# Designing a minibinder for a bacterial GNAT family N-acetyltransferase

Target, a bacterial GNAT family N-acetyltransferase: MGQTSTAIVVRDYRPTDVDALMALFRTAVLQVARRDYTEAQVRAWAGRMDRERWIKRLAARPTFVAEVGGEVAGFSDLEPDGHIDMLFVHADHQGRGVASALFDHILARARAAGLGRLYTEASLTARPFFERHGFTVIAAQDVPVADEVLRNFRMERVL

Starting binder: SEEEEEKRRLLRRYFRRFLRLRRAPGGEDSEEFQRFKQFFEDWLEENFGEYARRFFLRNYFDDGF

The predicted pose of the binder on its target:
Amino acid sequence: MGQTSTAIVVRDYRPTDVDALMALFRTAVLQVARRDYTEAQVRAWAGRMDRERWIKRLAARPTFVAEVGGEVAGFSDLEPDGHIDMLFVHADHQGRGVASALFDHILARARAAGLGRLYTEASLTARPFFERHGFTVIAAQDVPVADEVLRNFRMERVL
Amino acid sequence: SEEEEEKRRLLRRYFRRFLRLRRAPGGEDSEEFQRFKQFFEDWLEENFGEYARRFFLRNYFDDGF
């Protein structure tokens, strides 16, 4: 055991993170989600909000940022009723446990708050992650995003 | 299906109109924009459900969430 892997640190969102999170979201959608959605769909998804709306959205709920080696590698959130609105991992940090670290943090916060369930609207890309973490699909749905329609899945986990 | 194609055709048409009205004189404050917004919200919910309407509002209209 002469070597250690770079630790994943989960912390609260800070307003100074906005530009890094916007860039992370954009690259995750355009590069990673493209495998499950068309180019037109990912462009519509990536461009849906401006900076002002991003600032408002990120401040409106507990938002958590994952760092690897001091760099922003992912983010997620937990609304007071148990809703996870967003979960994104930077394209360069895929497959390194970043999403699991974010979810472990969220689960701990949800249990401390006495929540009875978690729920989300998972993309095609994120659905396998949520299934591995004990969520089940309630329904598929088609969601307009700009002039495109993207399928996602209502999913929940009872705690 | 033919029904799904029609919904996508209408979505493209309505979204283009939303953009046009938003950019017109008066912008979001115009009565024409507000009437169209209400129509479009109702249409979205009827054709894609409540989550779709709420999602669209959070991203493209008011930040009323």

Every structure here, and every gain or loss in binding, is a computational estimate rather than a measurement.

1. Is there any binding benefit from F15V+R22Q+F48Y? None: the prediction is far worse. In the starting binder, F15 on helix 1 rests against target A146 and D147, R22 lies near the like-charged target R53, and F48 on helix 2 covers target D142, P144 and V149. The variant has no reliable pose. Shrinking F15 may cost more than removing a repulsion gains, but the substitutions cannot be judged separately. The starting binder remains the parent sequence.

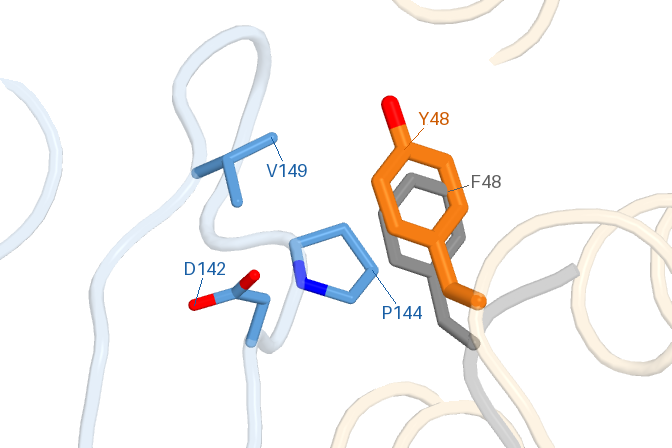
F48Y beside target D142, P144 and V149, with the old side chain in gray, the new one in orange and the target's residues in blue. Each close-up shows one of several predicted models, with close polar atoms joined by dashes; some don't hold up in repeat predictions, and the text doesn't count them.

2. Would the binder bind better or worse after F55Y+F61M? Better, by prediction. On helix 3, Y55 keeps the old ring's contact with target V143 and V145 but leaves target R48. M61 only grazes target R53, to which the backbone of F61 makes a hydrogen bond, and binder F48 loses target D142. These contacts do not explain the gain. Both substitutions enter the parent sequence.

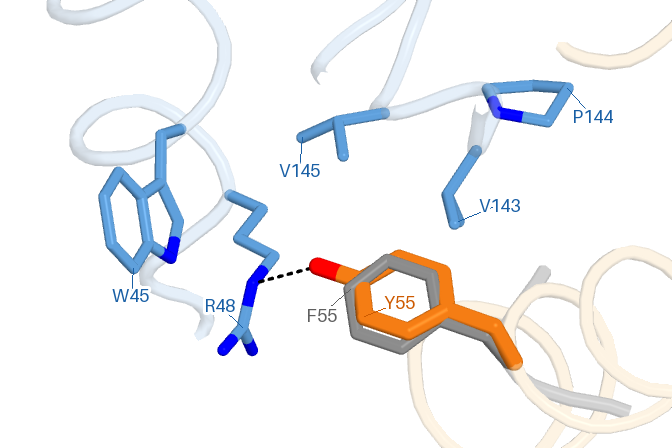
F55Y among target W45, R48, V143, P144 and V145.

3. Is F40Y+F48Y+F65L an upgrade over the parent sequence? No, it is a predicted downgrade. The binder's terminal L65 extends its reach from target R57 to R48, R53 and W54, and Y40 brushes target P144. However, the pose shifts: Y48 leaves target P144 and V149, and binder L11, L44 and Y51 lose target D147, P144 and V143, respectively. A new salt bridge from binder R8 to target D142 apparently cannot repay the lost packing. The parent stays.

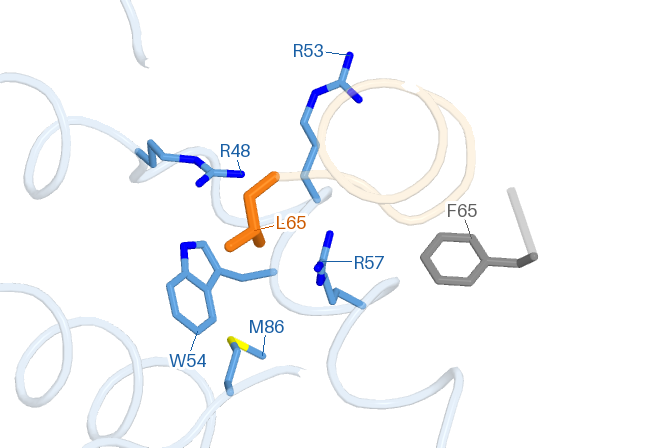
F65L near target R48, R53, W54 and R57, with the old binder overlaid on the new pose.

4. Is R58S+Y60W likely to hurt the interaction with the target? Yes, it is predicted to hurt badly. Binder R58, on helix 3, forms salt bridges with target E79 and D85, which a short, neutral serine cannot replace. W60 still touches target A146 but loses Y60's hydrogen bonds to that residue's backbone and to target R53, along with packing on target R48. The binder's tail also loses contacts. Either substitution could be responsible, and neither is kept.

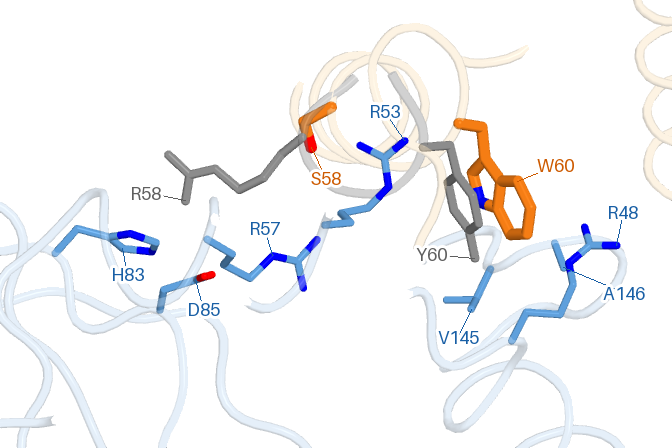
Y60W and R58S with target R48, R53, R57, D85 and A146.

5. Is the F48Q+R58Q variant worth synthesizing for tighter binding? No, its predicted binding is far worse. Q48 gives up the ring's packing on target P144 and V149, while Q58 loses the salt bridges to target E79 and D85. The pose shifts, and binder L11, L44 and Y51 each lose a contact. Glutamine probably supplies neither the nonpolar surface suited to the first site nor the charge suited to the second. The parent is unchanged.

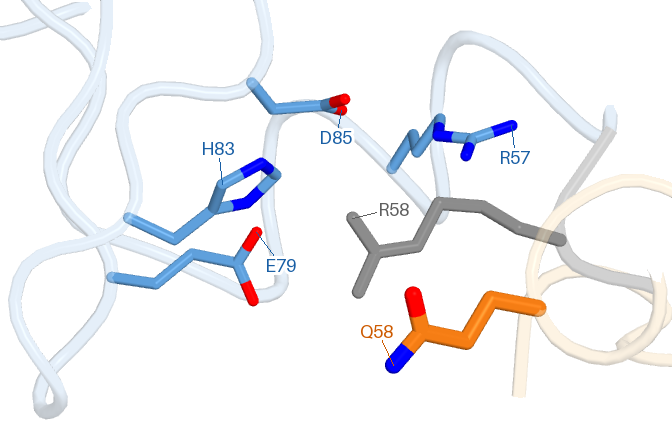
R58Q near target R57, E79, H83 and D85.

6. Does L11V+F48W+A52F+F65L bring any binding benefit? No, the model makes it a severe liability. In the parent, binder L11, F48 and A52 all meet target P144, and F65 lies on target R57. No dependable pose emerges for the variant. Shortening one side chain and enlarging two around the same proline may spoil a close fit. The variant is dropped.

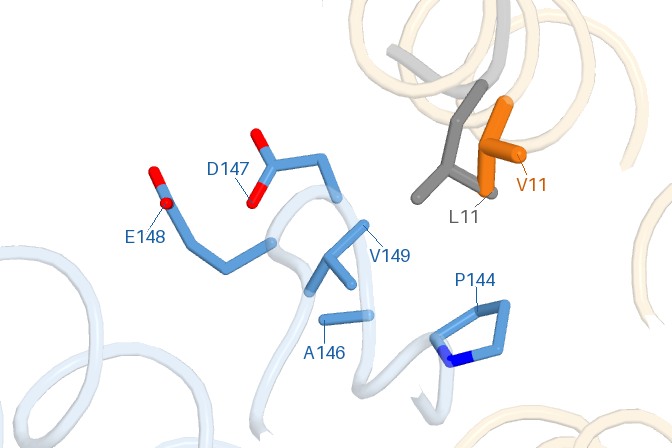
L11V overlaid on the parent's pose, beside target P144, D147, E148 and V149.

7. Would binding be better or worse after R12L+Y55R+N59R+D62F? Far worse, the model suggests. The parent's R12 rests on target D147, Y55 covers target V143 and V145, N59 hydrogen-bonds to target R48 and R57, and D62 pairs with target R53 and K56. The variant cannot be placed with confidence. Adding arginines and removing an acid near so many basic target residues plausibly creates repulsion. The parent stands.

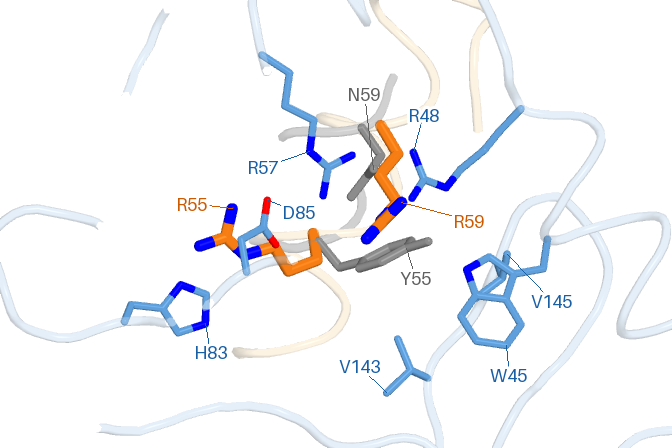
Y55R and N59R overlaid on the parent's pose, with target R48, R57, V143 and V145.

8. Is F15V+Y55L an upgrade for binding? No, it is computed to be a large downgrade. V15 still touches target A146 and D147, while L55 trades target V145 for E121. Binder Y51 gains a hydrogen bond to target E121 but leaves V143, and binder L11 and A52 lose target D147 and P144, respectively. Smaller aliphatic side chains may cover this stretch less well than rings do. Neither is carried forward.

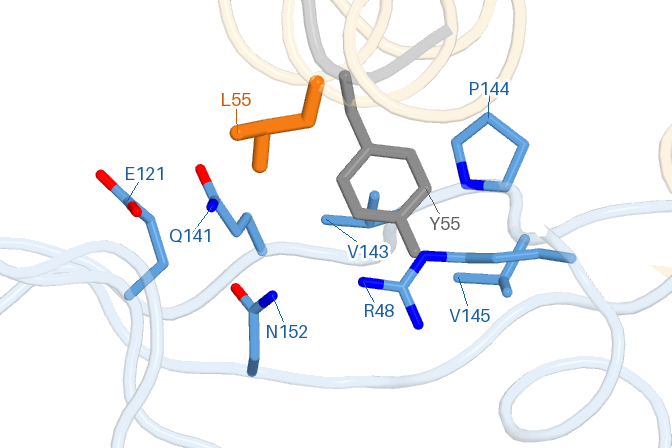
Y55L with target E121, V143, P144 and V145.

9. Is R12L+Y51F+Y55R likely to harm the interaction? Yes, the predicted harm is large. In the parent, R12 meets target D147, Y51 on helix 3 lies against target E121, Q141 and V143, and Y55 covers target V143 and V145. The variant yields no trustworthy pose. It removes a positive charge beside an acid, puts one beside valines and deletes Y51's hydroxyl, any of which could matter. The parent is retained.

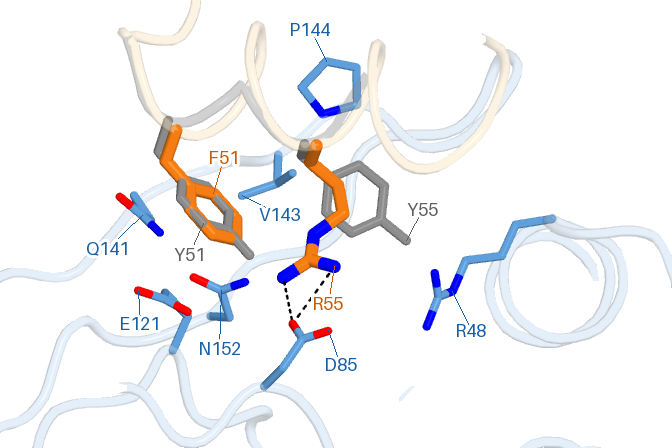
Y55R and Y51F with target R48, E121, Q141 and V143.

10. Is F15Y+F48Y+D62G worth making if the goal is tighter binding? Yes, on the prediction it is. Y15 keeps the packing on target A146 and D147, and Y48 keeps that on target P144 and V149. In the tail, G62 exchanges salt bridges with target R53 and K56 for a backbone hydrogen bond to K56. Binder R54 gains a salt bridge with target E121. F48Y also appears in steps 1 and 3, so its effect evidently depends on, or is outweighed by, its companions. This variant becomes the parent sequence.

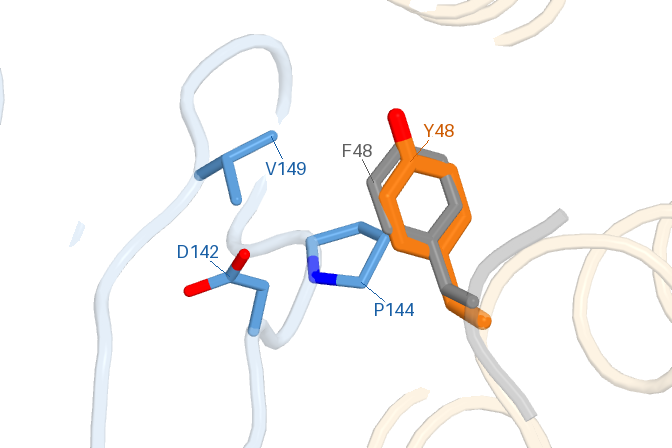
F48Y beside target D142, P144 and V149.

11. Any binding benefit from Y55R+N59I+M61Y? None, and the predicted loss is large. R55 holds target V145 but loses V143, and I59 cannot make the asparagine's hydrogen bond to target R57. Y61, like the methionine, only skims target R53. Binder Y60 also loses its hydrogen bond to the backbone of target A146, and G62 its bond to target K56, suggesting that the end of helix 3 sits less well. The parent stays.

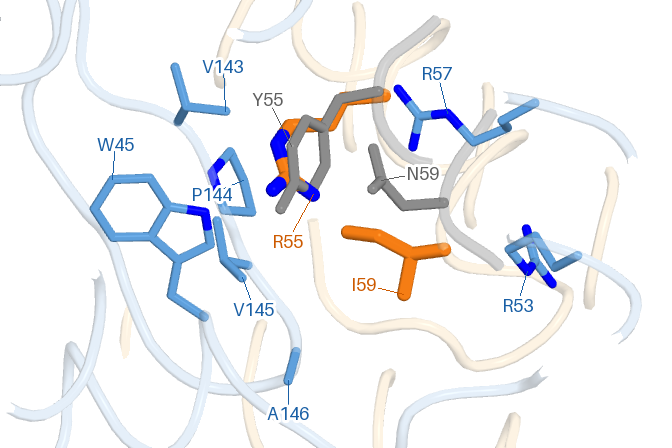
Y55R and N59I with target R53, R57, V143, V145 and A146.

12. Would the binder hold the target more or less tightly after E28P+Y48A+Y51F+N59L? Much less tightly, according to the model, which finds no convincing pose. The substitutions remove the acid in a binder loop that pairs with target R53, the ring on target P144 and V149, the hydroxyl of the ring beside target E121, and the amide that bonds to target R57. With so much changed, no single cause stands out. None is kept.

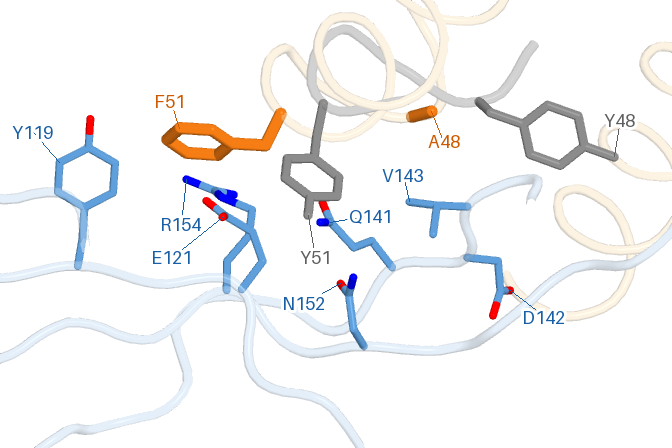
Y51F and Y48A with target E121, Q141, D142 and V143.

13. Is E4A+F40Y an upgrade over the parent sequence? Yes, a predicted upgrade. Binder position 4, on helix 1, has no lasting target contact before or after, and position 40, on helix 2, goes from none to a light touch on target A146. The contacts offer little explanation, though alanine may favor the helix or remove an acid from the vicinity of target D142. Both substitutions join the parent.

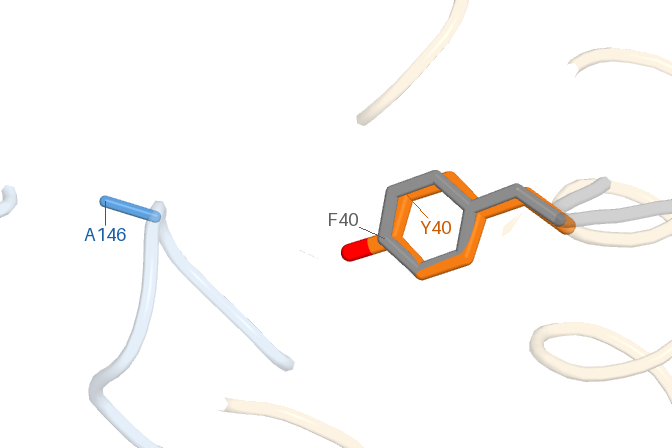
F40Y beside target A146.

14. Is R23E+D42N+D63E+F65L likely to hurt the interaction? No, it is expected to help. Binder positions 23, 42 and 63 make no persistent target contact in either form. L65 keeps target R57 and trades A60 for K56, perhaps fitting along the nonpolar stems of those basic side chains. Binder Y60 regains packing on target R48, while G62 loses its hydrogen bond to target K56. The credit cannot be divided, and all four are carried forward.

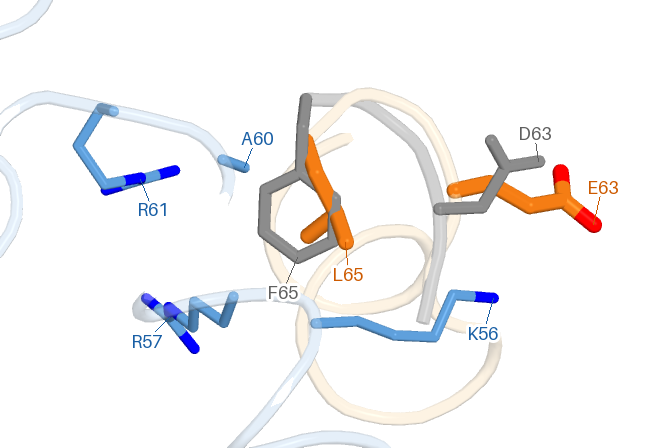
F65L and D63E with target K56, R57, A60 and R61.

15. Is R8V+E28K+L44G+R58I worth synthesizing for tighter binding? No, it is predicted to bind far worse. The parent's R8 and L44 lie against target V149 and P144, respectively, while E28 pairs with target R53 and R58 with target E79 and D85. The variant has no credible pose. Reversing one charge and deleting another probably breaks those pairings, and glycine may weaken helix 2. The parent is unchanged.

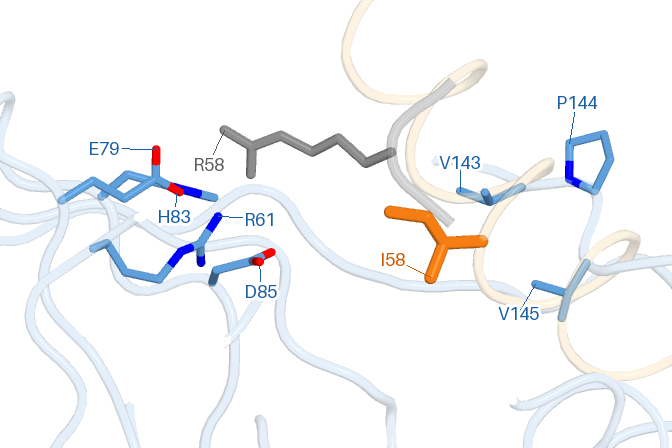
R58I overlaid on the parent's pose, near target R61, E79, H83 and D85.

16. Is there a binding benefit from Y48F+Y51F+G62F+L65F? No, it is a large predicted liability. F48 keeps target P144 and V149 but loses D142. F51 keeps target Q141 and trades E121 and V143 for R154. F62 settles on target R57, while F65 loses the leucine's hold on target K56 and R57. The tyrosine hydroxyls may suit these acidic surroundings, and a ring at 62 may displace the tail. The parent stands.

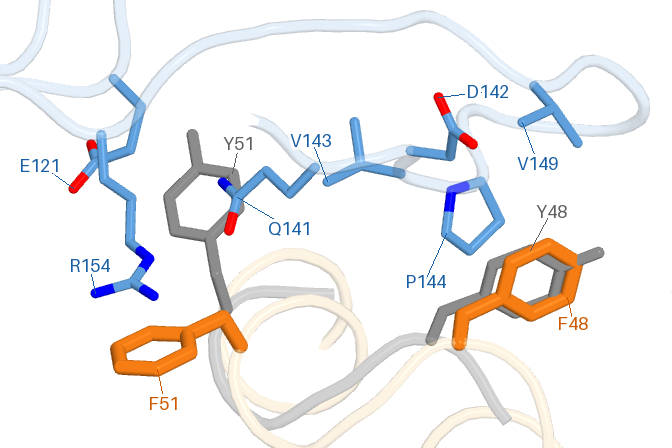
Y51F and Y48F with target E121, Q141, D142, V143, P144 and R154.

17. Would the binder do better or worse with Y40W+Y51L+A52Y+R58K? Far worse, by prediction, with no secure pose. In the parent, Y40 and A52 lightly touch the target's V143 to A146 stretch, so larger side chains may crowd it. L51 removes the ring on target E121, Q141 and V143. K58 keeps the charge but may not bridge target E79 and D85 as arginine does. The variant is set aside.

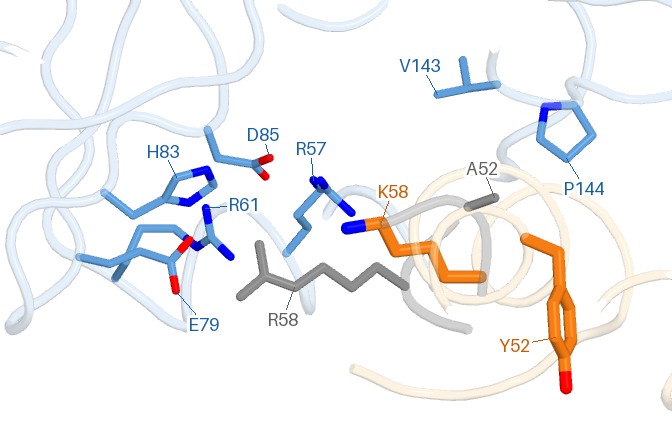
R58K and A52Y with target E79, D85, V143 and P144.

The best design is the one from step 14, which has a confidently modelled interface and is predicted to bind far better than the start: SEEAEEKRRLLRRYYRRFLRLREAPGGEDSEEFQRFKQFYENWLEENYGEYARRYFLRNYMGEGL

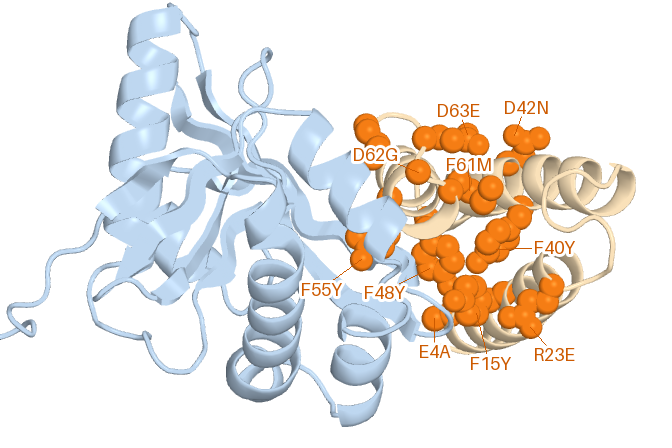
The final complex, with the target in pale blue, the binder in pale orange and the side chains that differ from the start as orange spheres.

The predictions favor a binder that covers the target's Q141 to V149 stretch, a run of nonpolar residues mixed with acids. Tyrosines at binder positions 15, 48, 51 and 55 supply broad rings with polar tips, supported by L11 and L44 on target P144 and by R8 and R12 on target V149 and D147. Phenylalanine also serves at 15, 48 and 55 in earlier parents, whereas every variant replacing Y51 fares far worse.

Beside that stretch, the models favor arginine at binder 58 for target E79 and D85, asparagine at 59 for target R57, and tyrosine at 60 for the backbone of target A146. Binder E28 pairs with target R53, and L65 lies along target K56 and R57.

The predictions discourage small or nonaromatic residues at the ring positions, bulk at binder 52, loss of R58 or N59, and added positive charge facing the target's basic patch. Because every step combines substitutions, these preferences are inferred from patterns rather than established for any one residue.